Q: The most distinctive feature of this site is an arginine on a helix, with a lysine one face along and greasy side chains between them. Which protein is it, and what is the evidence?

A: The target is an anti-sigma factor antagonist from Alphaproteobacteria, possibly a single domain of it. Structures and outcomes alike are computed from modelled interfaces; nothing here has been measured, so real binding is unknown.

Target: MNIAEKTESGVKILMLSGRIDGQTAGELEAATSGLFDREDKLVLDLSGVAFVSSAGLRVILIGAKKMTARKAAYGLCGVRPEVMDVFKMSGFNKILTFYDDLGTALGVLGG

The arginine is Arg58, the lysine Lys65, and Leu57, Leu61, Ile62 and Phe92 supply much of the grease. Asp21, Gly22, Ser53 and Ser54 form a more polar edge.

Q: The starting binder is an antibody Fv, numbered sequentially along each chain.

Starting design: VH: EVQLVESGGGLVQPGGSLRLSCAASGFTISSFDMTWVRQAPGKGLEWVSVIDNEGSIYYADSVKGRFTISRHNSKNTLFLQMNSLRAEDTAVYYCARAVIVNIMDVWGQGTTVTVSS VL: DIQMTQSPSSLSASVGDRVTITCRASQSVDDFLNWYQQKPGKAPKLLIFAEIFHQTGAPSRFSGSGSGTDFTLTISSLQPEDFATYYCQQDGNEDNVTFGQGTKLEIK

I'll tag its residues VH or VL; untagged ones are the target's. First mutant: VH F32V in CDR-H1 with VH I100Y in CDR-H3. VH Phe32 packs against Met89, and VH Ile100 nestles among Leu57, Arg58, Leu61 and Phe92. What happens?

A: The pair is predicted to weaken binding, so the start remains the best design so far. VH Val32 still meets Met89. VH Tyr100 gains Ser54 but gives up Arg58. Perhaps a larger, partly polar ring suits this mostly greasy pocket less well, though the two substitutions can't be separated.

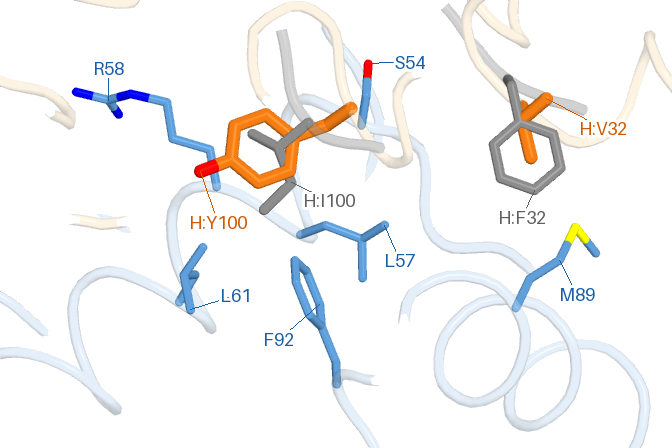
Old side chains in gray and new ones in orange for VH I100Y and VH F32V, with target residues Ser54, Leu57, Arg58, Leu61, Met89 and Phe92 in blue. Throughout, dashed lines are the polar contacts of just the one model drawn; a bond that most other predictions lack is treated as absent in the text.

Q: Next, VH V101G, also in CDR-H3. VH Val101 only grazes Ser54.

A: This mutant is expected to be a weaker binder, and it is set aside. VH Gly101 grazes Ser54 just as lightly, while VH Phe27 reaches Met89 and VH Asn53 hydrogen-bonds to the backbone of Ser54. Those gains don't explain a loss; glycine's extra flexibility in the loop may.

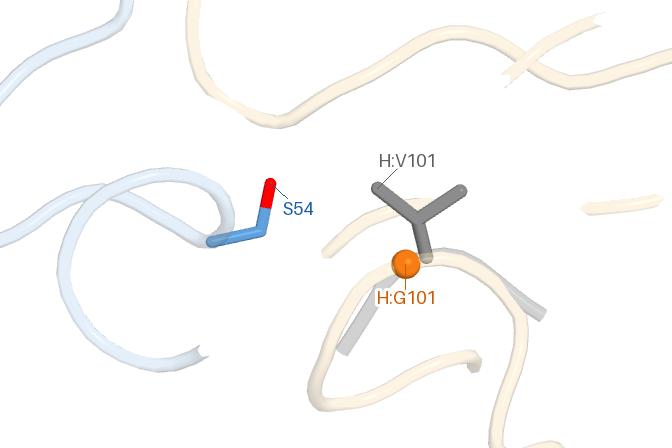
Close-up of VH V101G beside target Ser54.

Q: Now VH D33H in CDR-H1, where VH Asp33 hydrogen-bonds to Ser54.

A: Predicted binding is essentially unchanged, and the best design so far stays. VH His33 merely brushes Ser54, and VH Glu54 moves off Asp21 and Gly22. In exchange, VL Phe49 meets Phe92 and VL Ile52 meets Lys65. The greasy gains may offset the polar losses.

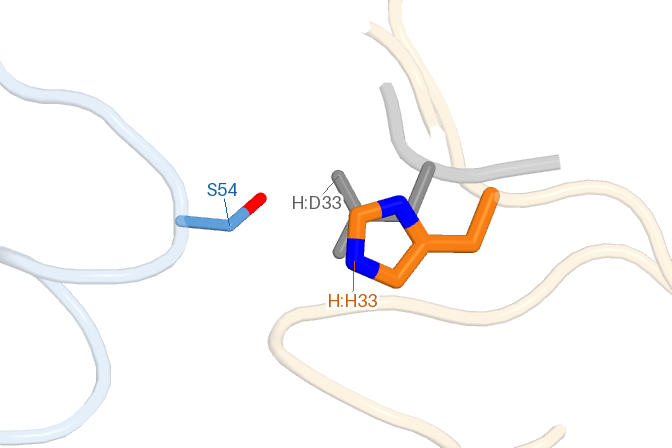
Close-up of VH D33H beside target Ser54.

Q: Then VH I100L together with VL T56Q in CDR-L2. VH Ile100 has its four partners, and VL Thr56 hydrogen-bonds to Lys94.

A: A large predicted loss; neither substitution is kept. VH Leu100 touches the same four residues and adds a backbone hydrogen bond to Arg58. VL Gln56 hardly reaches Lys94, and VL Ala50 leaves Leu61, yet VL Phe49 gains Phe92 and VL Asp91 a salt bridge with Arg58. The contacts don't account for so large a drop, and the pair leaves the cause open.

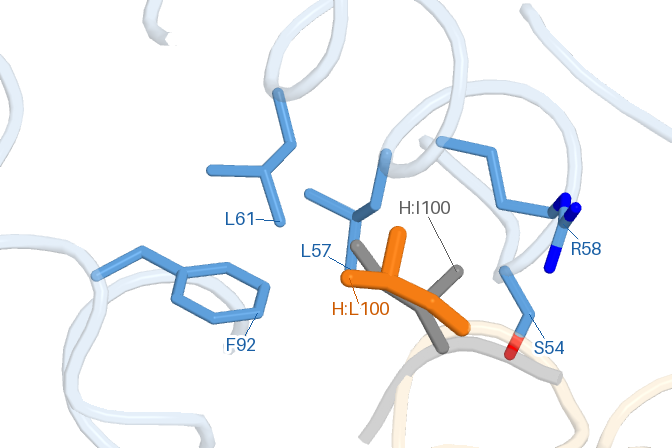
Close-up of VH I100L with target residues Ser54, Leu57, Arg58, Leu61 and Phe92.

Q: VL G92K puts a long, positive side chain in CDR-L3, where VL Gly92 has no steady contact with the target.

A: Computed binding goes down sharply, and VL Gly92 stays. The backbones of VL Lys92 and VL Asp91 now hydrogen-bond to Arg58, and VH Glu54 meets Phe51. But VL Asp31 loses its salt bridge with Arg58, VL Phe32 its contact with Leu61, and VH Val99 its contact with Phe92. A likely reason is repulsion between the new lysine and Arg58.

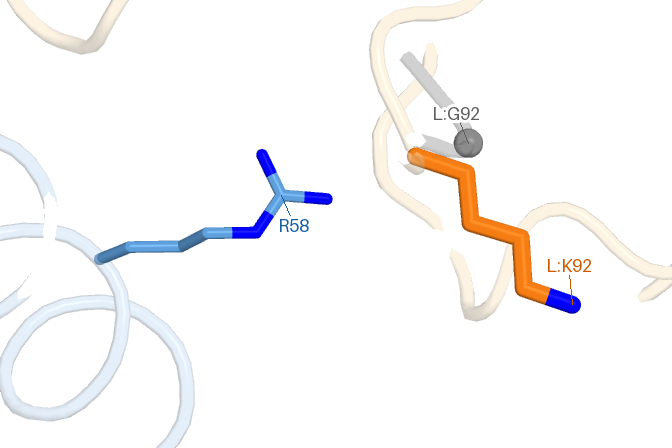
Close-up of VL G92K beside target Arg58.

Q: Back to CDR-H1 with VH D33T. VH Asp33 still has its hydrogen bond to Ser54.

A: This one is predicted to weaken binding, so VH Asp33 remains. VH Thr33 only skims Ser54, although VH Glu54 gains Phe51 and VL Phe49 gains Phe92. The lost hydrogen bond may contribute, but histidine lost it too without a predicted cost, so it can't be the whole story.

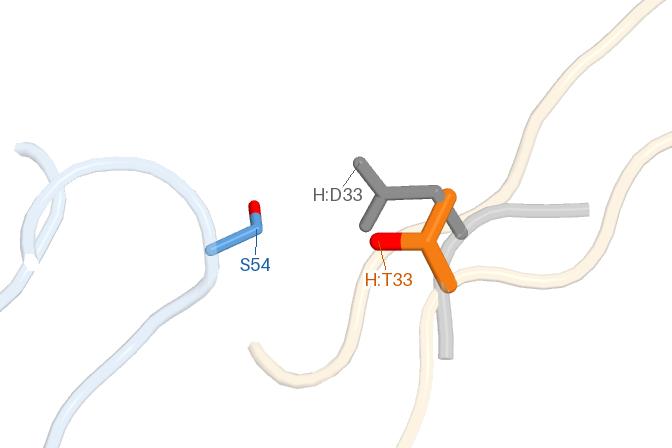
Close-up of VH D33T beside target Ser54.

Q: A double mutant: VH N53D in CDR-H2 and VL F32V in CDR-L1. VH Asn53 packs against Ser53; VL Phe32 lies over Arg58, Leu61 and Ile62.

A: Predicted binding is improved, and both substitutions carry forward. VH Asp53 touches Ser53 and Ser54 and hydrogen-bonds to both the backbone and the side chain of Ser54. VL Val32 makes only light contact with Arg58, Leu61 and Lys65. The VL Asp91 backbone gains a hydrogen bond to Arg58, while VH Val99 drops Phe92. The aspartate's new hydrogen bonds are a plausible source of the gain, but nothing isolates them from the valine.

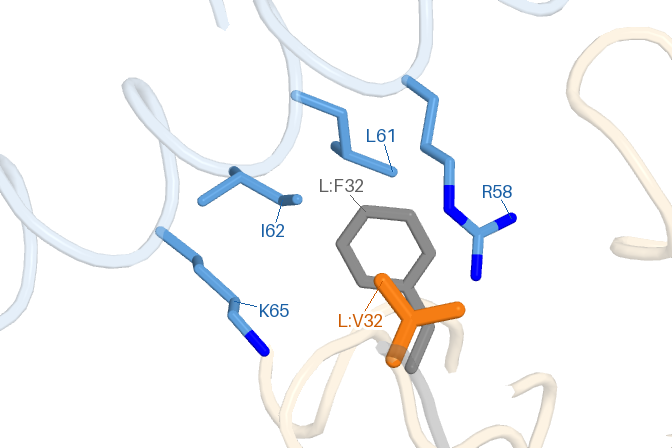
Close-up of VL F32V with target residues Arg58, Leu61, Ile62 and Lys65.

Q: On that design, VL E51A in CDR-L2. VL Glu51 packs on Lys65 and forms a salt bridge with it.

A: This mutant is expected to be a stronger binder and becomes the best design so far. VL Ala51 has only a light touch on Lys65, and VL Asp31 lets go of Arg58 and VL Thr56 of Lys94. Meanwhile VL Asp30 packs on Arg58 and forms a salt bridge with it, despite sitting near the like-charged Glu29. That new charge pair may more than repay the lost one.

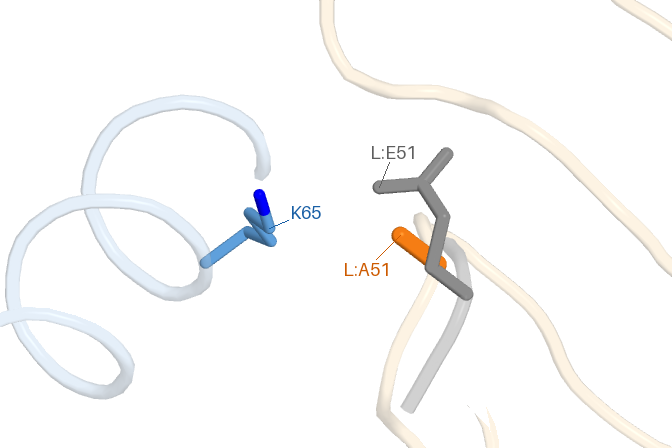
Close-up of VL E51A beside target Lys65.

Q: VH E54N in CDR-H2. VH Glu54 packs on Asp21 and Ser53 and hydrogen-bonds to Ser53 and the backbone of Gly22, though its charge matches that of Asp21.

A: A large predicted loss, and VH Glu54 stays. VH Asn54 keeps just a faint touch on Ser53, and VH Asp53 no longer packs on Ser54. Asparagine is shorter, so it probably can't hold the glutamate's contacts; easing the repulsion with Asp21 doesn't make up for that.

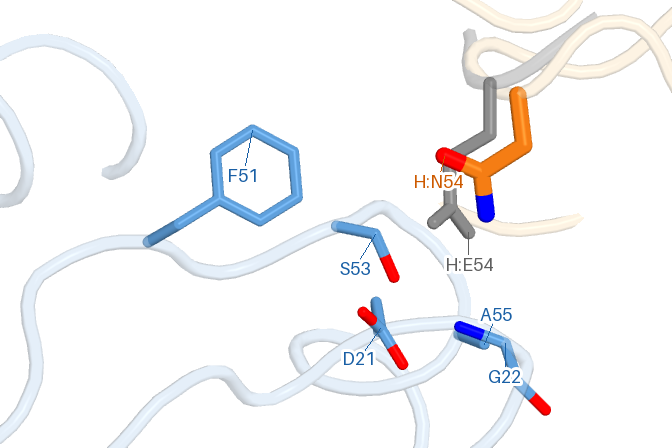
Close-up of VH E54N with target residues Asp21, Gly22, Phe51, Ser53 and Ala55.

Q: VL A50L in CDR-L2, where VL Ala50 packs on Leu61.

A: Predicted binding is reduced, and the alanine is retained. VL Leu50 still packs on Leu61, and VL Thr56 regains Lys94, but VL Asp30 loses its packing on Arg58 and Ile62, and VL Val32 its packing on Arg58. The bulkier side chain may be crowding its neighbours.

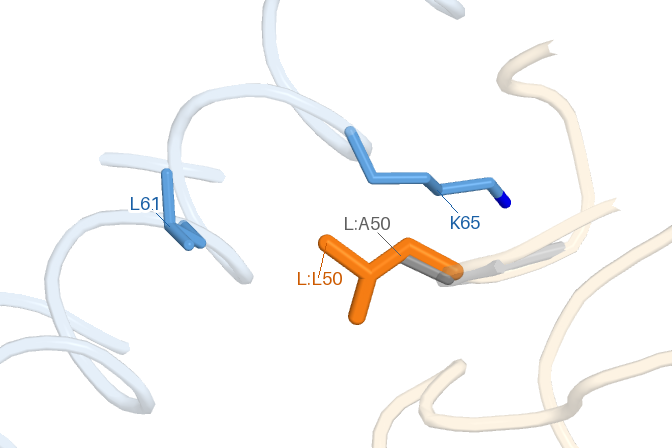
Close-up of VL A50L with target residues Leu61 and Lys65.

Q: VL D30T in CDR-L1 with VL F53A in CDR-L2. VL Asp30 packs on Arg58 and Ile62 and has the salt bridge with Arg58; VL Phe53 covers Leu61, Ala64, Lys65 and Ile95.

A: Computed binding falls a long way, and neither substitution is kept. The model can't place either new side chain reliably, so no new contacts can be described. Losing a negative charge opposite Arg58 and a large aromatic surface would both fit, but their shares are unknown.

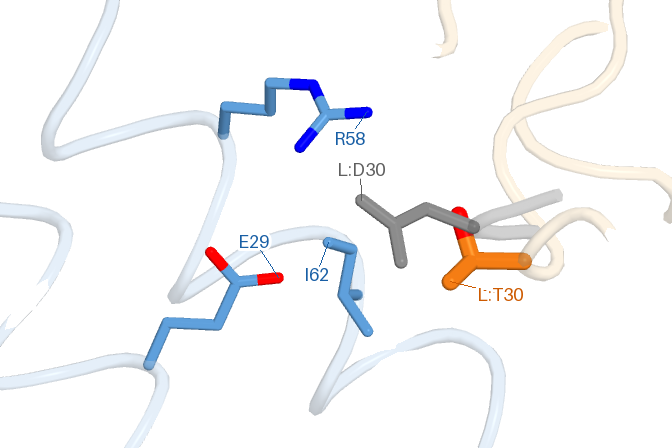
Close-up of VL D30T, laid onto the earlier design's pose, with target residues Glu29, Arg58 and Ile62.

Q: VL D31F, also in CDR-L1. In the best design so far, VL Asp31 packs on Lys65 and forms a salt bridge with it.

A: It is predicted to weaken binding severely, so VL Asp31 stays. VL Phe31 packs on Arg58 instead. VL Thr56 and the VL Asp91 backbone gain hydrogen bonds to Lys94 and Arg58, but VH Asp53 loses packing on Ser54 and VH Val101 on Arg58. The likely reason is that phenylalanine has no charge to offer Lys65.

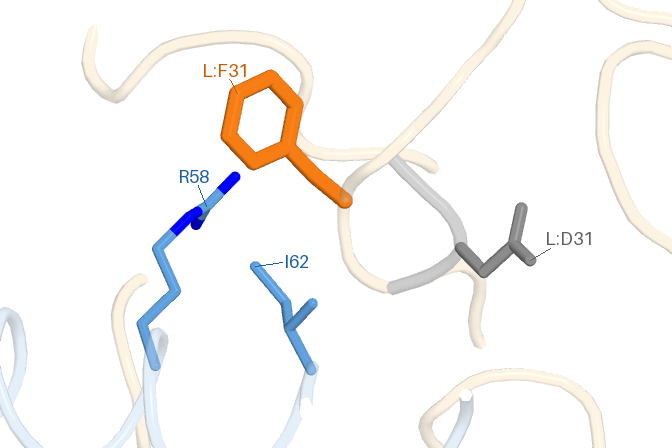
Close-up of VL D31F, with the old binder laid onto the new pose, and target residues Arg58 and Ile62.

Q: VL A50V with VL F53M, both in CDR-L2. VL Ala50 sits on Leu61, and VL Phe53 has its four partners.

A: Another large predicted loss, and both original residues stay. VL Val50 touches Leu61 and adds Lys65, VL Met53 keeps all four partners, and the VL Asp91 backbone bonds to Arg58; only VL Asn93 loses its contact with Arg58. The contact list doesn't explain the drop. Extra bulk at VL 50 or a missing aromatic ring at VL 53 could matter.

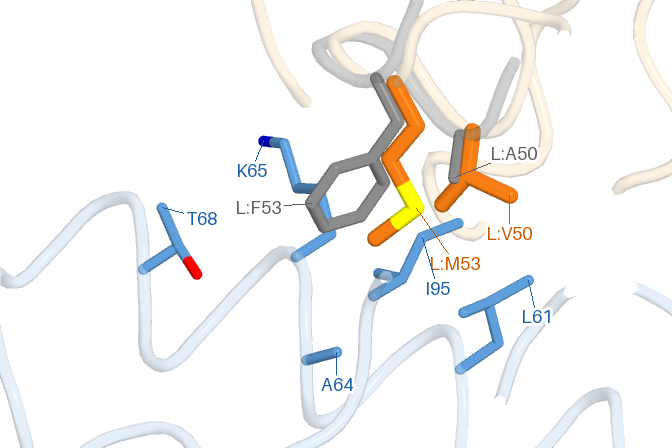
Close-up of VL F53M and VL A50V with target residues Leu61, Ala64, Lys65, Thr68 and Ile95.

Q: VH I100L again, now alone and on the improved background. VH Ile100 still packs on Leu57, Arg58, Leu61 and Phe92.

A: Here too the predicted loss is large, and this time it belongs to the one substitution. VH Leu100 keeps Leu57, Leu61 and Phe92 but drops Arg58, while VL Asn93 also leaves Arg58. VL Thr56 and the VL Asp91 backbone gain hydrogen bonds, without rescuing it. Leucine is the same size as isoleucine, so the difference is probably one of shape.

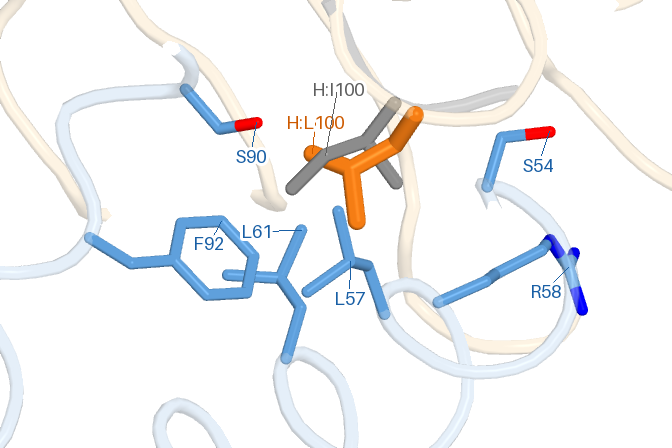
Close-up of VH I100L with target residues Ser54, Leu57, Arg58, Leu61, Ser90 and Phe92.

Q: Next door in CDR-H3, VH V99P. VH Val99 packs on Ser90.

A: A predicted gain, and the proline carries forward. VH Pro99 still packs on Ser90, VH Ile100 now reaches Ser90 as well, and VH Val101 reaches Ala55. Proline's rigidity may help hold the loop in a favourable shape.

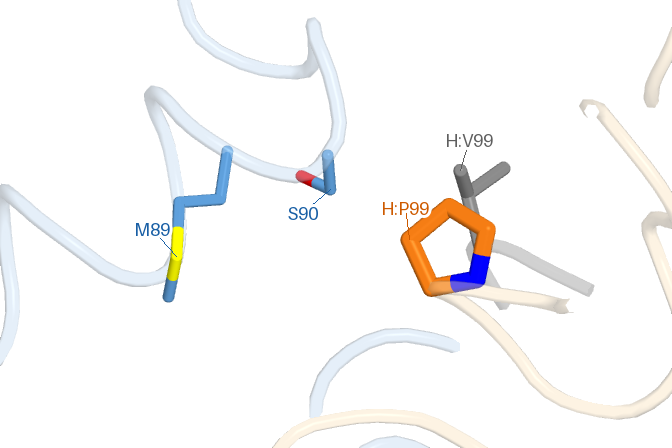
Close-up of VH V99P with target residues Met89 and Ser90.

Q: VL F49W, in the framework, with VL I52S in CDR-L2. VL Phe49 packs on Leu61 and Ile95, VL Ile52 on Lys65 and Thr68.

A: The pair is expected to be a much weaker binder and is dropped. VL Trp49 keeps its partners and adds Phe92; VL Ser52 hydrogen-bonds to Lys65 but leaves Thr68. Elsewhere, VH Asp53, VH Val101 and VL Asp30 lose packing on Ser54 or Arg58. Swapping a greasy side chain for a small polar one may hurt, as may the larger ring; the pair can't say which.

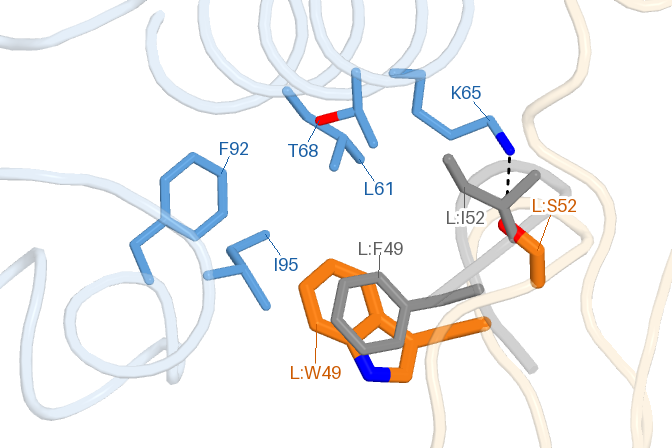
Close-up of VL F49W and VL I52S with target residues Leu61, Lys65, Thr68, Phe92 and Ile95.

Q: VH F32S in CDR-H1 with VL D91S in CDR-L3. VH Phe32 packs on Met89; VL Asp91 packs on Arg58 and forms a salt bridge with it.

A: Computed binding is about level, so the best design so far stands. VH Ser32 scarcely meets Met89, and VL Ser91 has a backbone hydrogen bond to Arg58 in place of the salt bridge. VH Glu54 trades its hydrogen bond to Ser53 for a salt bridge with Arg19, and VH Pro99 picks up Met89. Those gains may balance the losses.

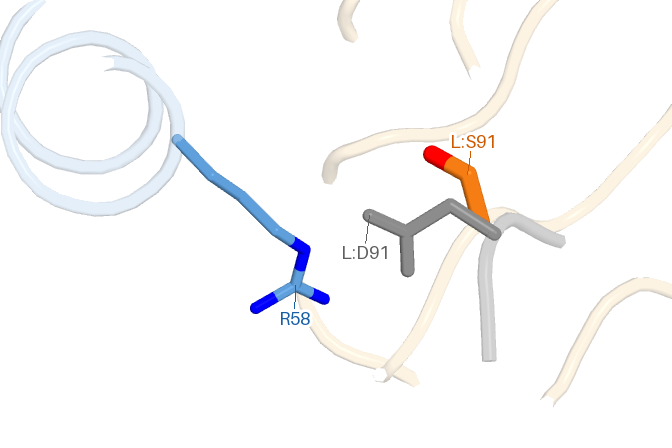
Close-up of VL D91S beside target Arg58.

Q: Which design is the overall best?

A: The one carrying VH N53D, VH V99P, VL F32V and VL E51A, predicted to bind far more strongly than the start.

Final design: VH: EVQLVESGGGLVQPGGSLRLSCAASGFTISSFDMTWVRQAPGKGLEWVSVIDDEGSIYYADSVKGRFTISRHNSKNTLFLQMNSLRAEDTAVYYCARAPIVNIMDVWGQGTTVTVSS VL: DIQMTQSPSSLSASVGDRVTITCRASQSVDDVLNWYQQKPGKAPKLLIFAAIFHQTGAPSRFSGSGSGTDFTLTISSLQPEDFATYYCQQDGNEDNVTFGQGTKLEIK

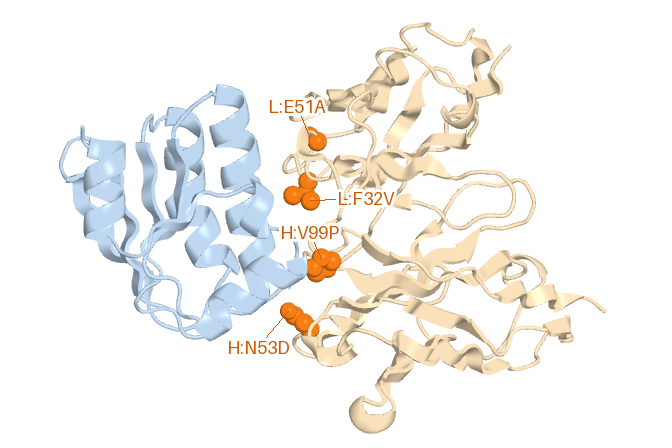
The whole final complex, with the target in pale blue, the binder in pale orange and the side chains that differ from the start as orange spheres.

Q: So what does this target want from a binder?

A: The predictions favor a greasy centre flanked by well-placed negative charge. At VH 100, isoleucine is favored for the Leu57, Leu61 and Phe92 pocket: leucine alone costs a lot, and tyrosine fared worse in a pair. Beside it, proline suits VH 99, and glycine is best avoided at VH 101.

At the polar edge, VH 54 wants glutamate, not asparagine. Aspartate at VH 53 looks helpful for Ser54, though it arrived with VL F32V. VH 33 tolerates histidine but not threonine.

On the light chain, VL Asp31 matters for Lys65, and VL Asp30 probably does for Arg58, though it was tested only in a pair. Not every acid is needed: alanine is favored over glutamate at VL 51, and serine at VL 91 was neutral alongside VH F32S. VL 50 should stay small. Keeping the aromatic rings at VL 49 and VL 53 and the greasy isoleucine at VL 52 is the cautious choice, since their changes were tried only in pairs. Above all, avoid adding positive charge near Arg58, as lysine at VL 92 did.